# Changing a minibinder against a DUF982 domain-containing protein

The target is a DUF982 domain-containing protein from Hyphomicrobiales.

Target sequence: MSSKVSGIFHRPVVVQPGRIDRDRVVVSAADAARVLAREWRGDSAKRQRAIAACLDVVSGRKPPRHARSAFIDAARDARILIE

Starting binder: NNLEEEEEEEEEEEEEEEEELSLEDRLRNLLEAIEIILEIISAIIEQIKKSKDKKEKEKLIKKLLNFMQRNKEIFEEANKAIKEILALA

Predicted structure:
Amino acid sequence: MSSKVSGIFHRPVVVQPGRIDRDRVVVSAADAARVLAREWRGDSAKRQRAIAACLDVVSGRKPPRHARSAFIDAARDARILIE
Amino acid sequence: NNLEEEEEEEEEEEEEEEEELSLEDRLRNLLEAIEIILEIISAIIEQIKKSKDKKEKEKLIKKLLNFMQRNKEIFEEANKAIKEILALA
Repeated sequence: MSSKVSGIFHRPVVVQPGRIDRDRVVVSAADAARVLAREWRGDSAKRQRAIAACLDVVSGRKPPRHARSAFIDAARDARILIE
Repeated sequence: NNLEEEEEEEEEEEEEEEEELSLEDRLRNLLEAIEIILEIISAIIEQIKKSKDKKEKEKLIKKLLNFMQRNKEIFEEANKAIKEILALA
């Protein structure tokens, strides 16, 4: 499937940003950006880089994997990534 | 067999299109990006309102202005796409 229109990830990323086990299945750059904006605890350079990468993808400037990689890095740094 | 091989498995689906997005699809992507940008701006503004420390407020304001400047091109691209669509109508 072409993911150029919506920035869909080739594989979802699962994160657990809350204290209660509410997993988020993140399927696109747009979805990732909203999680980064609304559900992230704290702020870090990796969070800000992930937001920027997601916006580059949603705007069509970069391929979806650009955002997926940055989002995973930020989620791992924040210790919310489910591997 | 790692990340790069996974990209090859997904490639077949992407080859079905001519690679060119319609003007409408480009605008739709840009509008989605703008929606997300506005959500992030709103979140930073809420942080500014809640901040009790003047130094933290100034840091947040600078963060907001930098974020807006970094994403200025997205708004300009949307304006251009709208004008191109209207020129065809």

All structures and binding effects here are model predictions, and experiments might show something different.

## p.Glu17Ala and p.Phe67Leu

Binder Glu17, in helix 1, has no lasting target contact, while Phe67, in helix 3, rests against target Leu55. The pair is a predicted loss for binding, so the starting design remains the incumbent, the best so far and the base for the next mutant.

Ala17 makes no contact either, and Leu67 only grazes Leu55. The binder shifts and picks up contacts elsewhere. The smaller side chain at 67 is the likelier cause, though this mutant cannot separate the changes.

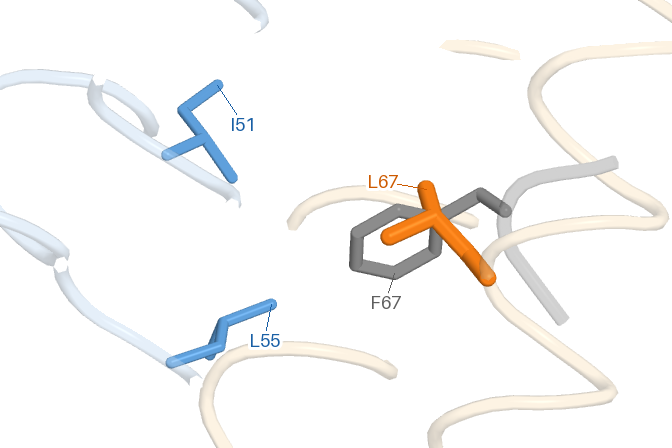
Binder p.Phe67Leu beside target Ile51 and Leu55, with the old side chain gray, the new one orange and target residues blue. Each close-up shows one of several predicted models, with close polar atoms joined by dashes; a bond that most other predictions lack is treated as absent in the text.

## p.Glu7Ile and p.Ile40Tyr

Binder Glu7 lies in a loop with no steady target partner; Ile40, in helix 2, meets target Ala37. The changes are predicted to render the binder about as potent as the incumbent, which stays.

Ile7 remains free, while Tyr40 reaches target Ile51. Position 40 seems able to trade one nonpolar partner for another.

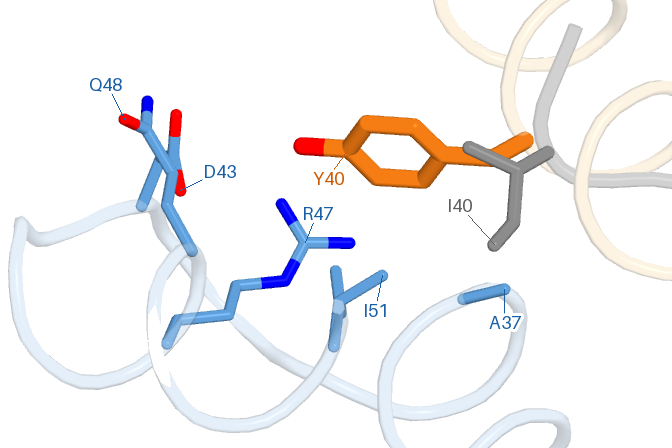
Binder p.Ile40Tyr with target Ala37, Asp43, Arg47, Gln48 and Ile51.

## p.Phe67Trp

This change enlarges the binder ring that lies against target Leu55. The mutant's modelled grip loosens, and the incumbent keeps Phe67.

Trp67 touches target Ile51 as well as Leu55, but the binder moves. Making room for the larger ring may cost more than the added contact returns.

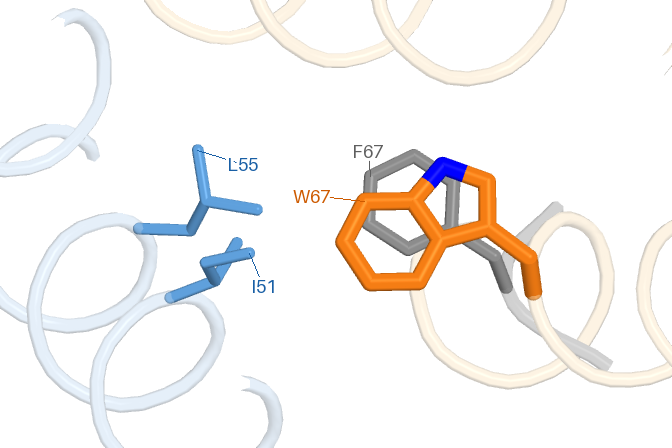
Binder p.Phe67Trp with target Ile51 and Leu55.

## p.Ala33Leu

Binder Ala33, in helix 2, sits against target Val58 and Ser59. What p.Ala33Leu does, basically, is sharply reduce predicted binding, so it is dropped.

The binder can no longer be placed reliably on the target. A space that suits a methyl group is probably too shallow for leucine.

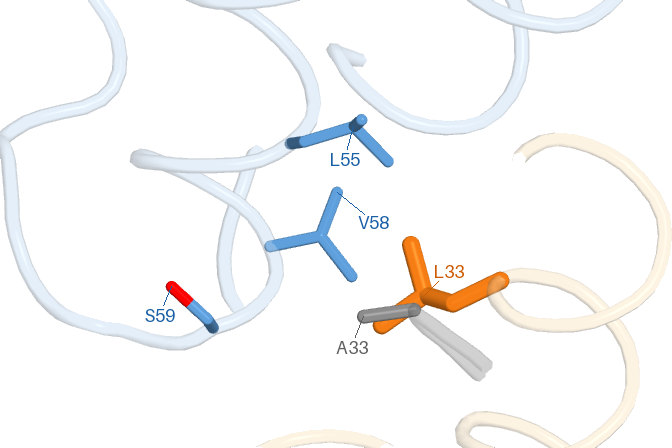
Binder p.Ala33Leu with target Leu55, Val58 and Ser59.

## p.Glu39Pro

Binder Glu39, in helix 2, lies along target Arg38 and forms a salt bridge with it. Carrying p.Glu39Pro, the binder is expected to be weaker than the incumbent, and Glu39 stays.

Pro39 holds no steady contact. Proline removes both the charge and a backbone hydrogen bond donor, so a disturbed helix may add to the loss of the bridge.

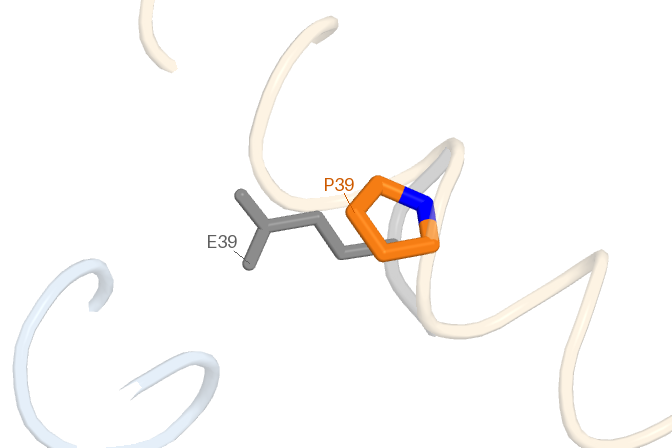
Binder p.Glu39Pro, with the old binder laid onto the new pose and no target residue near enough to draw.

## p.Glu39Arg and p.Glu73Lys

Both changes reverse a charge: binder Glu39 pairs with target Arg38, and Glu73, in helix 3, with target Arg61. Together they are a large computed loss for binding, and neither is kept.

Neither new side chain finds a lasting partner. Repulsion from the target's arginines is plausible, but each change's share is unknown.

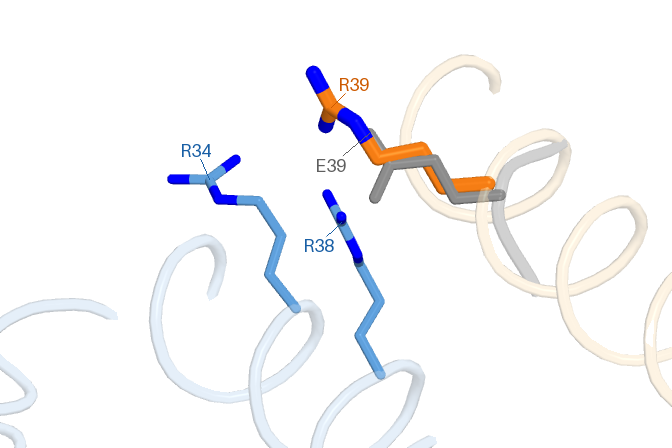
Binder p.Glu39Arg with target Arg34 and Arg38.

## p.Ile36Pro

Binder Ile36, in helix 2, nestles among target Ala30, Ala33, Arg34, Leu55 and Val58. By prediction, p.Ile36Pro renders the binder far less potent at binding than the incumbent, which stands.

No trustworthy arrangement of the complex emerges. Proline probably both strips away central hydrophobic packing and distorts the helix that presents it.

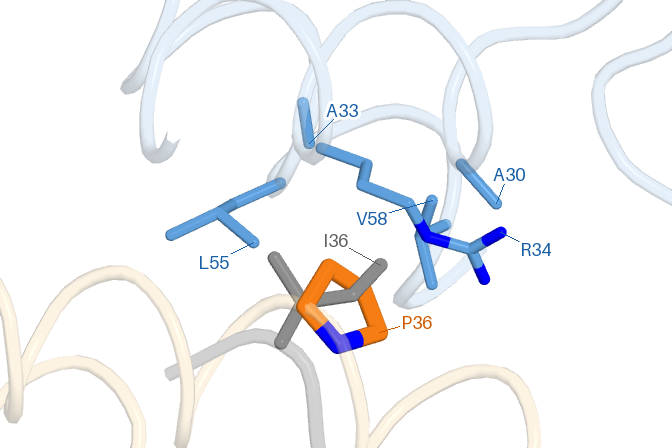
Binder p.Ile36Pro with target Ala30, Ala33, Arg34, Leu55 and Val58.

## p.Glu39Lys

Here the only change is at binder Glu39, the salt bridge partner of target Arg38. The predicted grip loosens greatly, and the mutant is set aside.

Its position on the target is too uncertain to assign contacts. A single charge reversal is enough for a large loss, presumably because lysine is repelled by target Arg34 and Arg38.

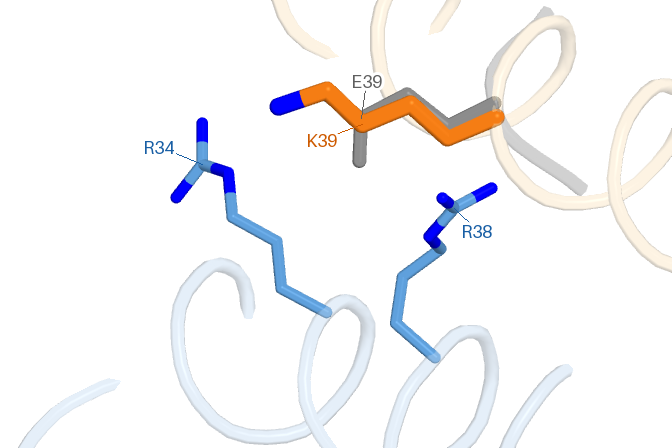
Binder p.Glu39Lys with target Arg34 and Arg38.

## p.Glu73Met

Binder Glu73, which bridges to target Arg61, becomes uncharged. In essence, this leaves computed binding about as it was, and the incumbent is unchanged.

Met73 only brushes Arg61, but binder Glu77, a helical turn away, takes up a salt bridge with it. That handover may explain why Glu73 is dispensable.

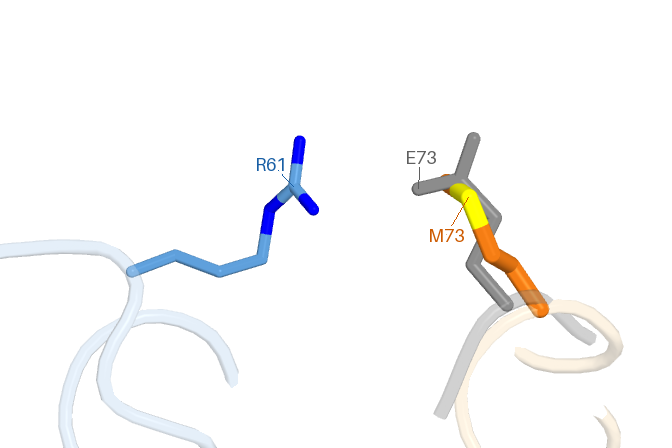
Binder p.Glu73Met with target Arg61.

## p.Phe67Leu

Binder Phe67, against target Leu55, now becomes leucine with Glu17 left in place. With this change alone, the binder is predicted to be weaker than the incumbent, so Phe67 remains.

Leu67 again scarcely reaches Leu55, and new contacts, including binder Arg70 on Leu55, do not compensate. Since tryptophan also loses, phenylalanine appears to offer a suitable intermediate size.

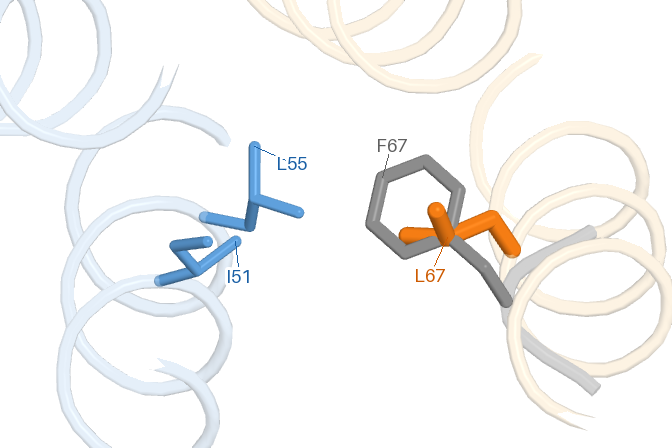
Binder p.Phe67Leu with target Ile51 and Leu55.

## p.Glu39Ala and p.Asn71Gln

Binder Glu39 pairs with target Arg38, while Asn71, in helix 3, lightly touches target Leu55. The combination is a modelled loss for binding and is not carried forward.

Ala39 hardly reaches Arg38, Gln71 has no steady contact, and binder Ile36 parts from target Arg34. The missing salt bridge fits the other results at 39, although Gln71 may contribute.

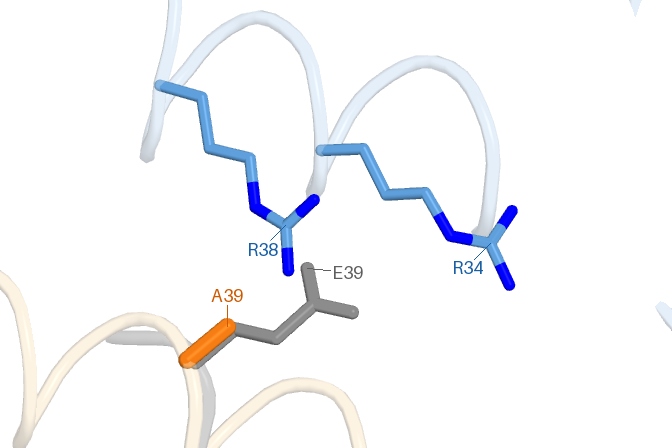
Binder p.Glu39Ala with target Arg34 and Arg38.

## p.Ala33Met

A long, flexible side chain replaces binder Ala33 beside target Val58 and Ser59. This is expected to make the binder much less potent than the incumbent, which retains alanine.

Met33 reaches target Ala30, Ala33, Leu55 and Val58, but the binder shifts and its Ile40 leaves target Ala37. The extra bulk seems to push the helix out of place, so more contacts at one residue need not mean a better interface.

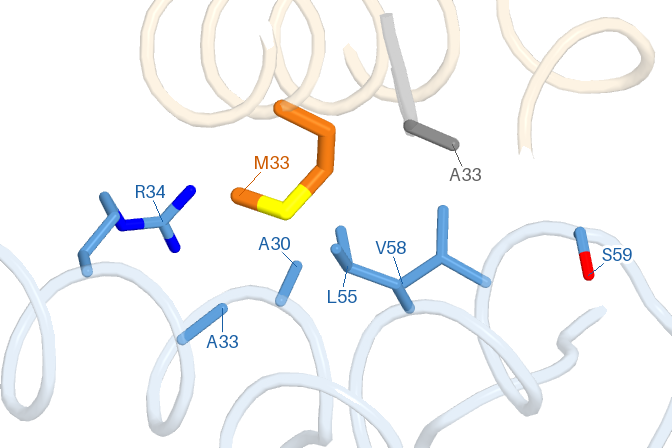
Binder p.Ala33Met with target Ala30, Ala33, Arg34, Leu55, Val58 and Ser59.

## p.Glu14Asp

Binder Glu14, in helix 1, just grazes target Met1. The computed grip of the mutant tightens, and it becomes the incumbent.

Asp14 keeps the charge on a shorter side chain and has no steady target contact. The contacts do not explain the gain.

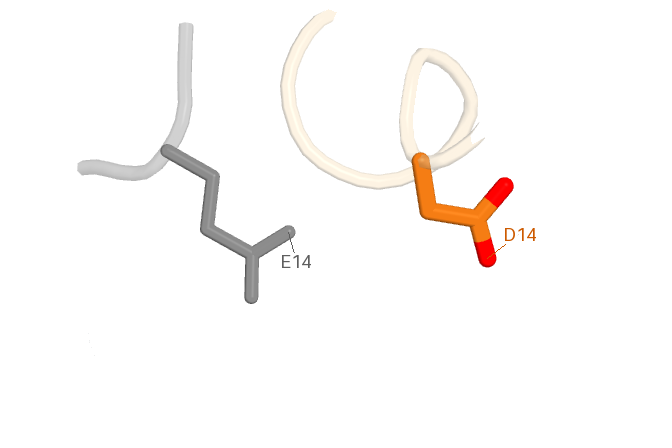
Binder p.Glu14Asp, with the old binder laid onto the new pose and no target residue near enough to draw.

## p.Lys63Asn

Binder Lys63, in helix 3, forms a salt bridge with target Asp43 but also lies near the positive target Arg47. What p.Lys63Asn does is boost predicted binding, and it joins Asp14 in the incumbent.

Asn63 touches Asp43 only faintly, and binder Ile36 loses its contact with target Ala33. Relief from like-charge repulsion may outweigh the sacrificed bridge.

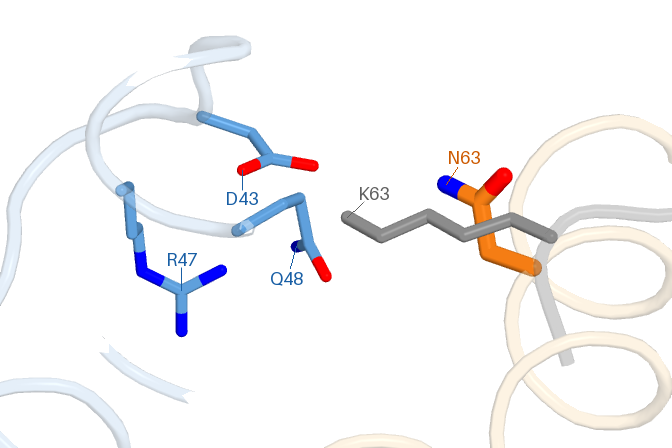
Binder p.Lys63Asn with target Asp43, Arg47 and Gln48.

## p.Glu77Ile

In the present incumbent, binder Glu77 in helix 3 bridges to target Arg61. Carrying p.Glu77Ile, the binder is modelled as weaker, so glutamate stays.

Ile77 makes only glancing contact with Arg61. Although binder Ile36 regains target Arg34, that packing apparently cannot replace the charge pair.

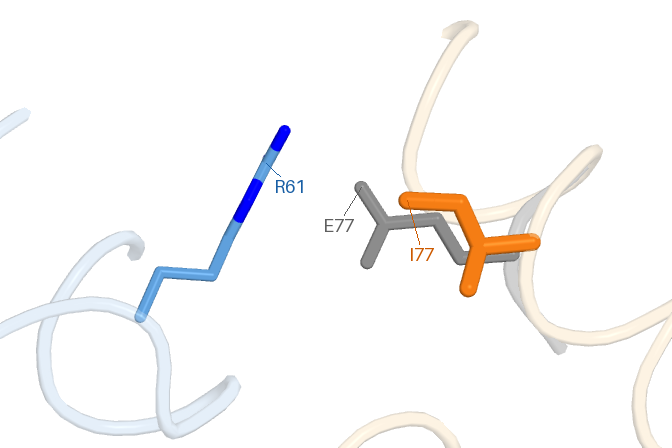
Binder p.Glu77Ile with target Arg61.

## p.Glu15Asp

Binder Glu15, in helix 1, has no lasting contact with the target. The change is predicted to be roughly binding-neutral and is not adopted.

Asp15 has no partner either, and a conservative change outside the interface plausibly matters little.

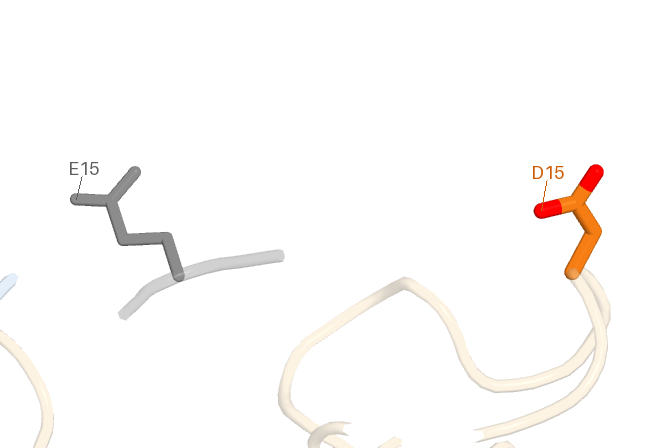
Binder p.Glu15Asp, with the old binder laid onto the new pose and no target residue near enough to draw.

## p.Ala43Val and p.Ile74Phe

In the incumbent, binder Ala43 in helix 2 only skims target Ala37, and Ile74 in helix 3 only skims target Ser59. The pair is predicted to render the binder more potent, and both changes enter the incumbent.

Val43 leans on target Arg38, and Phe74 spreads across target Leu55, Ser59 and Arg61, while binder Ala33 loses target Val58. Larger nonpolar groups probably fill loosely packed space, but neither change can be credited alone.

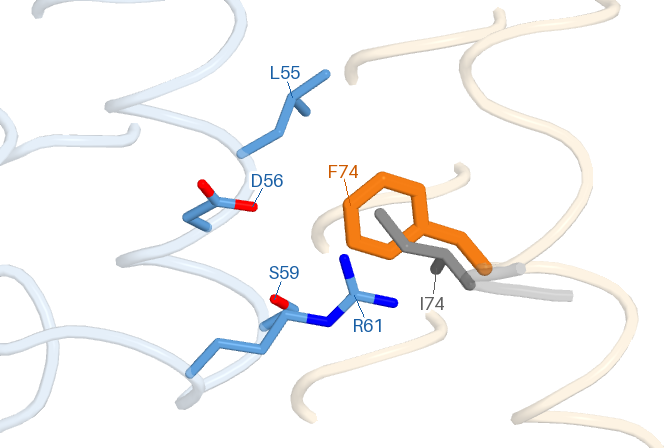
Binder p.Ile74Phe with target Leu55, Asp56, Ser59 and Arg61.

## p.Ala33Val and p.Asn71Thr

Binder Ala33 now rests on target Ser59, and Asn71 brushes target Leu55. The mutant's predicted grip loosens greatly, and the incumbent holds.

Val33 touches target Val58 and Ser59, Thr71 has no steady contact, and the binder shifts. Crowding at 33 would agree with the leucine and methionine mutants, though Thr71 may share the blame.

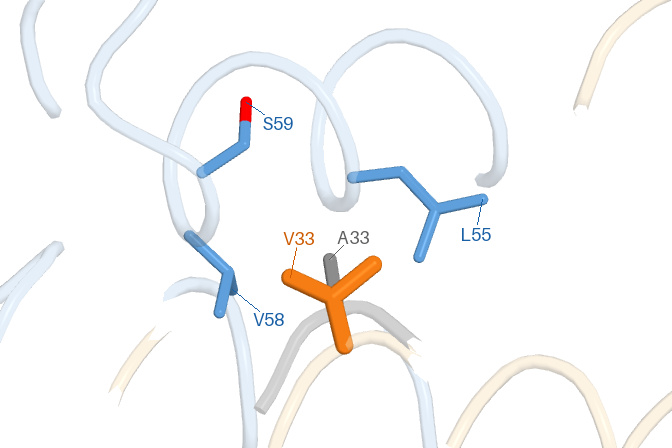
Binder p.Ala33Val with target Leu55, Val58 and Ser59.

## The resulting binder

The best design overall carries p.Glu14Asp, p.Ala43Val, p.Lys63Asn and p.Ile74Phe. It is predicted to bind far better than the start, with a confidently modelled interface.

Final sequence: NNLEEEEEEEEEEDEEEEEELSLEDRLRNLLEAIEIILEIISVIIEQIKKSKDKKEKEKLIKNLLNFMQRNKEFFEEANKAIKEILALA

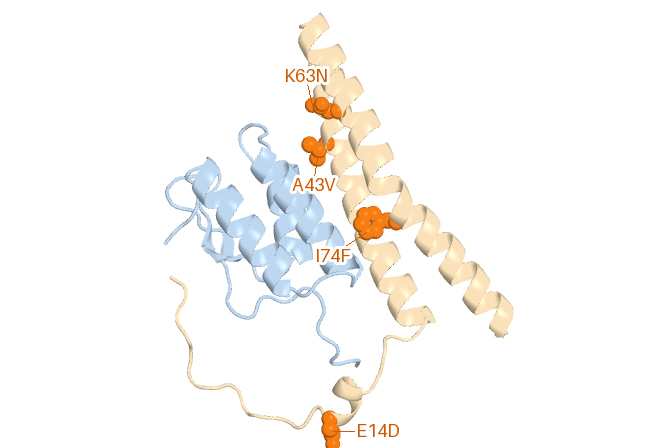
The whole final complex, with the target pale blue, the binder pale orange and side chains that differ from the start as orange spheres.

## What this target wants from a binder

The predictions favor a nonpolar center on binder helices 2 and 3. Ile36 covers target Ala30, Ala33, Leu55 and Val58, and Ile37 adds packing on Leu55. Binder position 33 does best as alanine, since every mutant with a larger residue there fares far worse. Phenylalanine is preferred to leucine or tryptophan at 67, although it is not among the final design's main contacts. Added bulk is favored where packing is loose, as with binder Val43 and Phe74, tested only together.

Around this center, the predictions favor acidic side chains facing the target's arginines. In the final design, binder Glu35 and Glu39 pair with target Arg34, Glu39 having switched from Arg38, and binder Glu77 pairs with target Arg61. Neutral asparagine is preferred to lysine at binder position 63, and Asp14 is favored for no evident structural reason.

The changes the predictions disfavor in the binder are bulk at 33, proline at 36 or 39, removal of the acid at 39 or 77, and a positive charge at 39.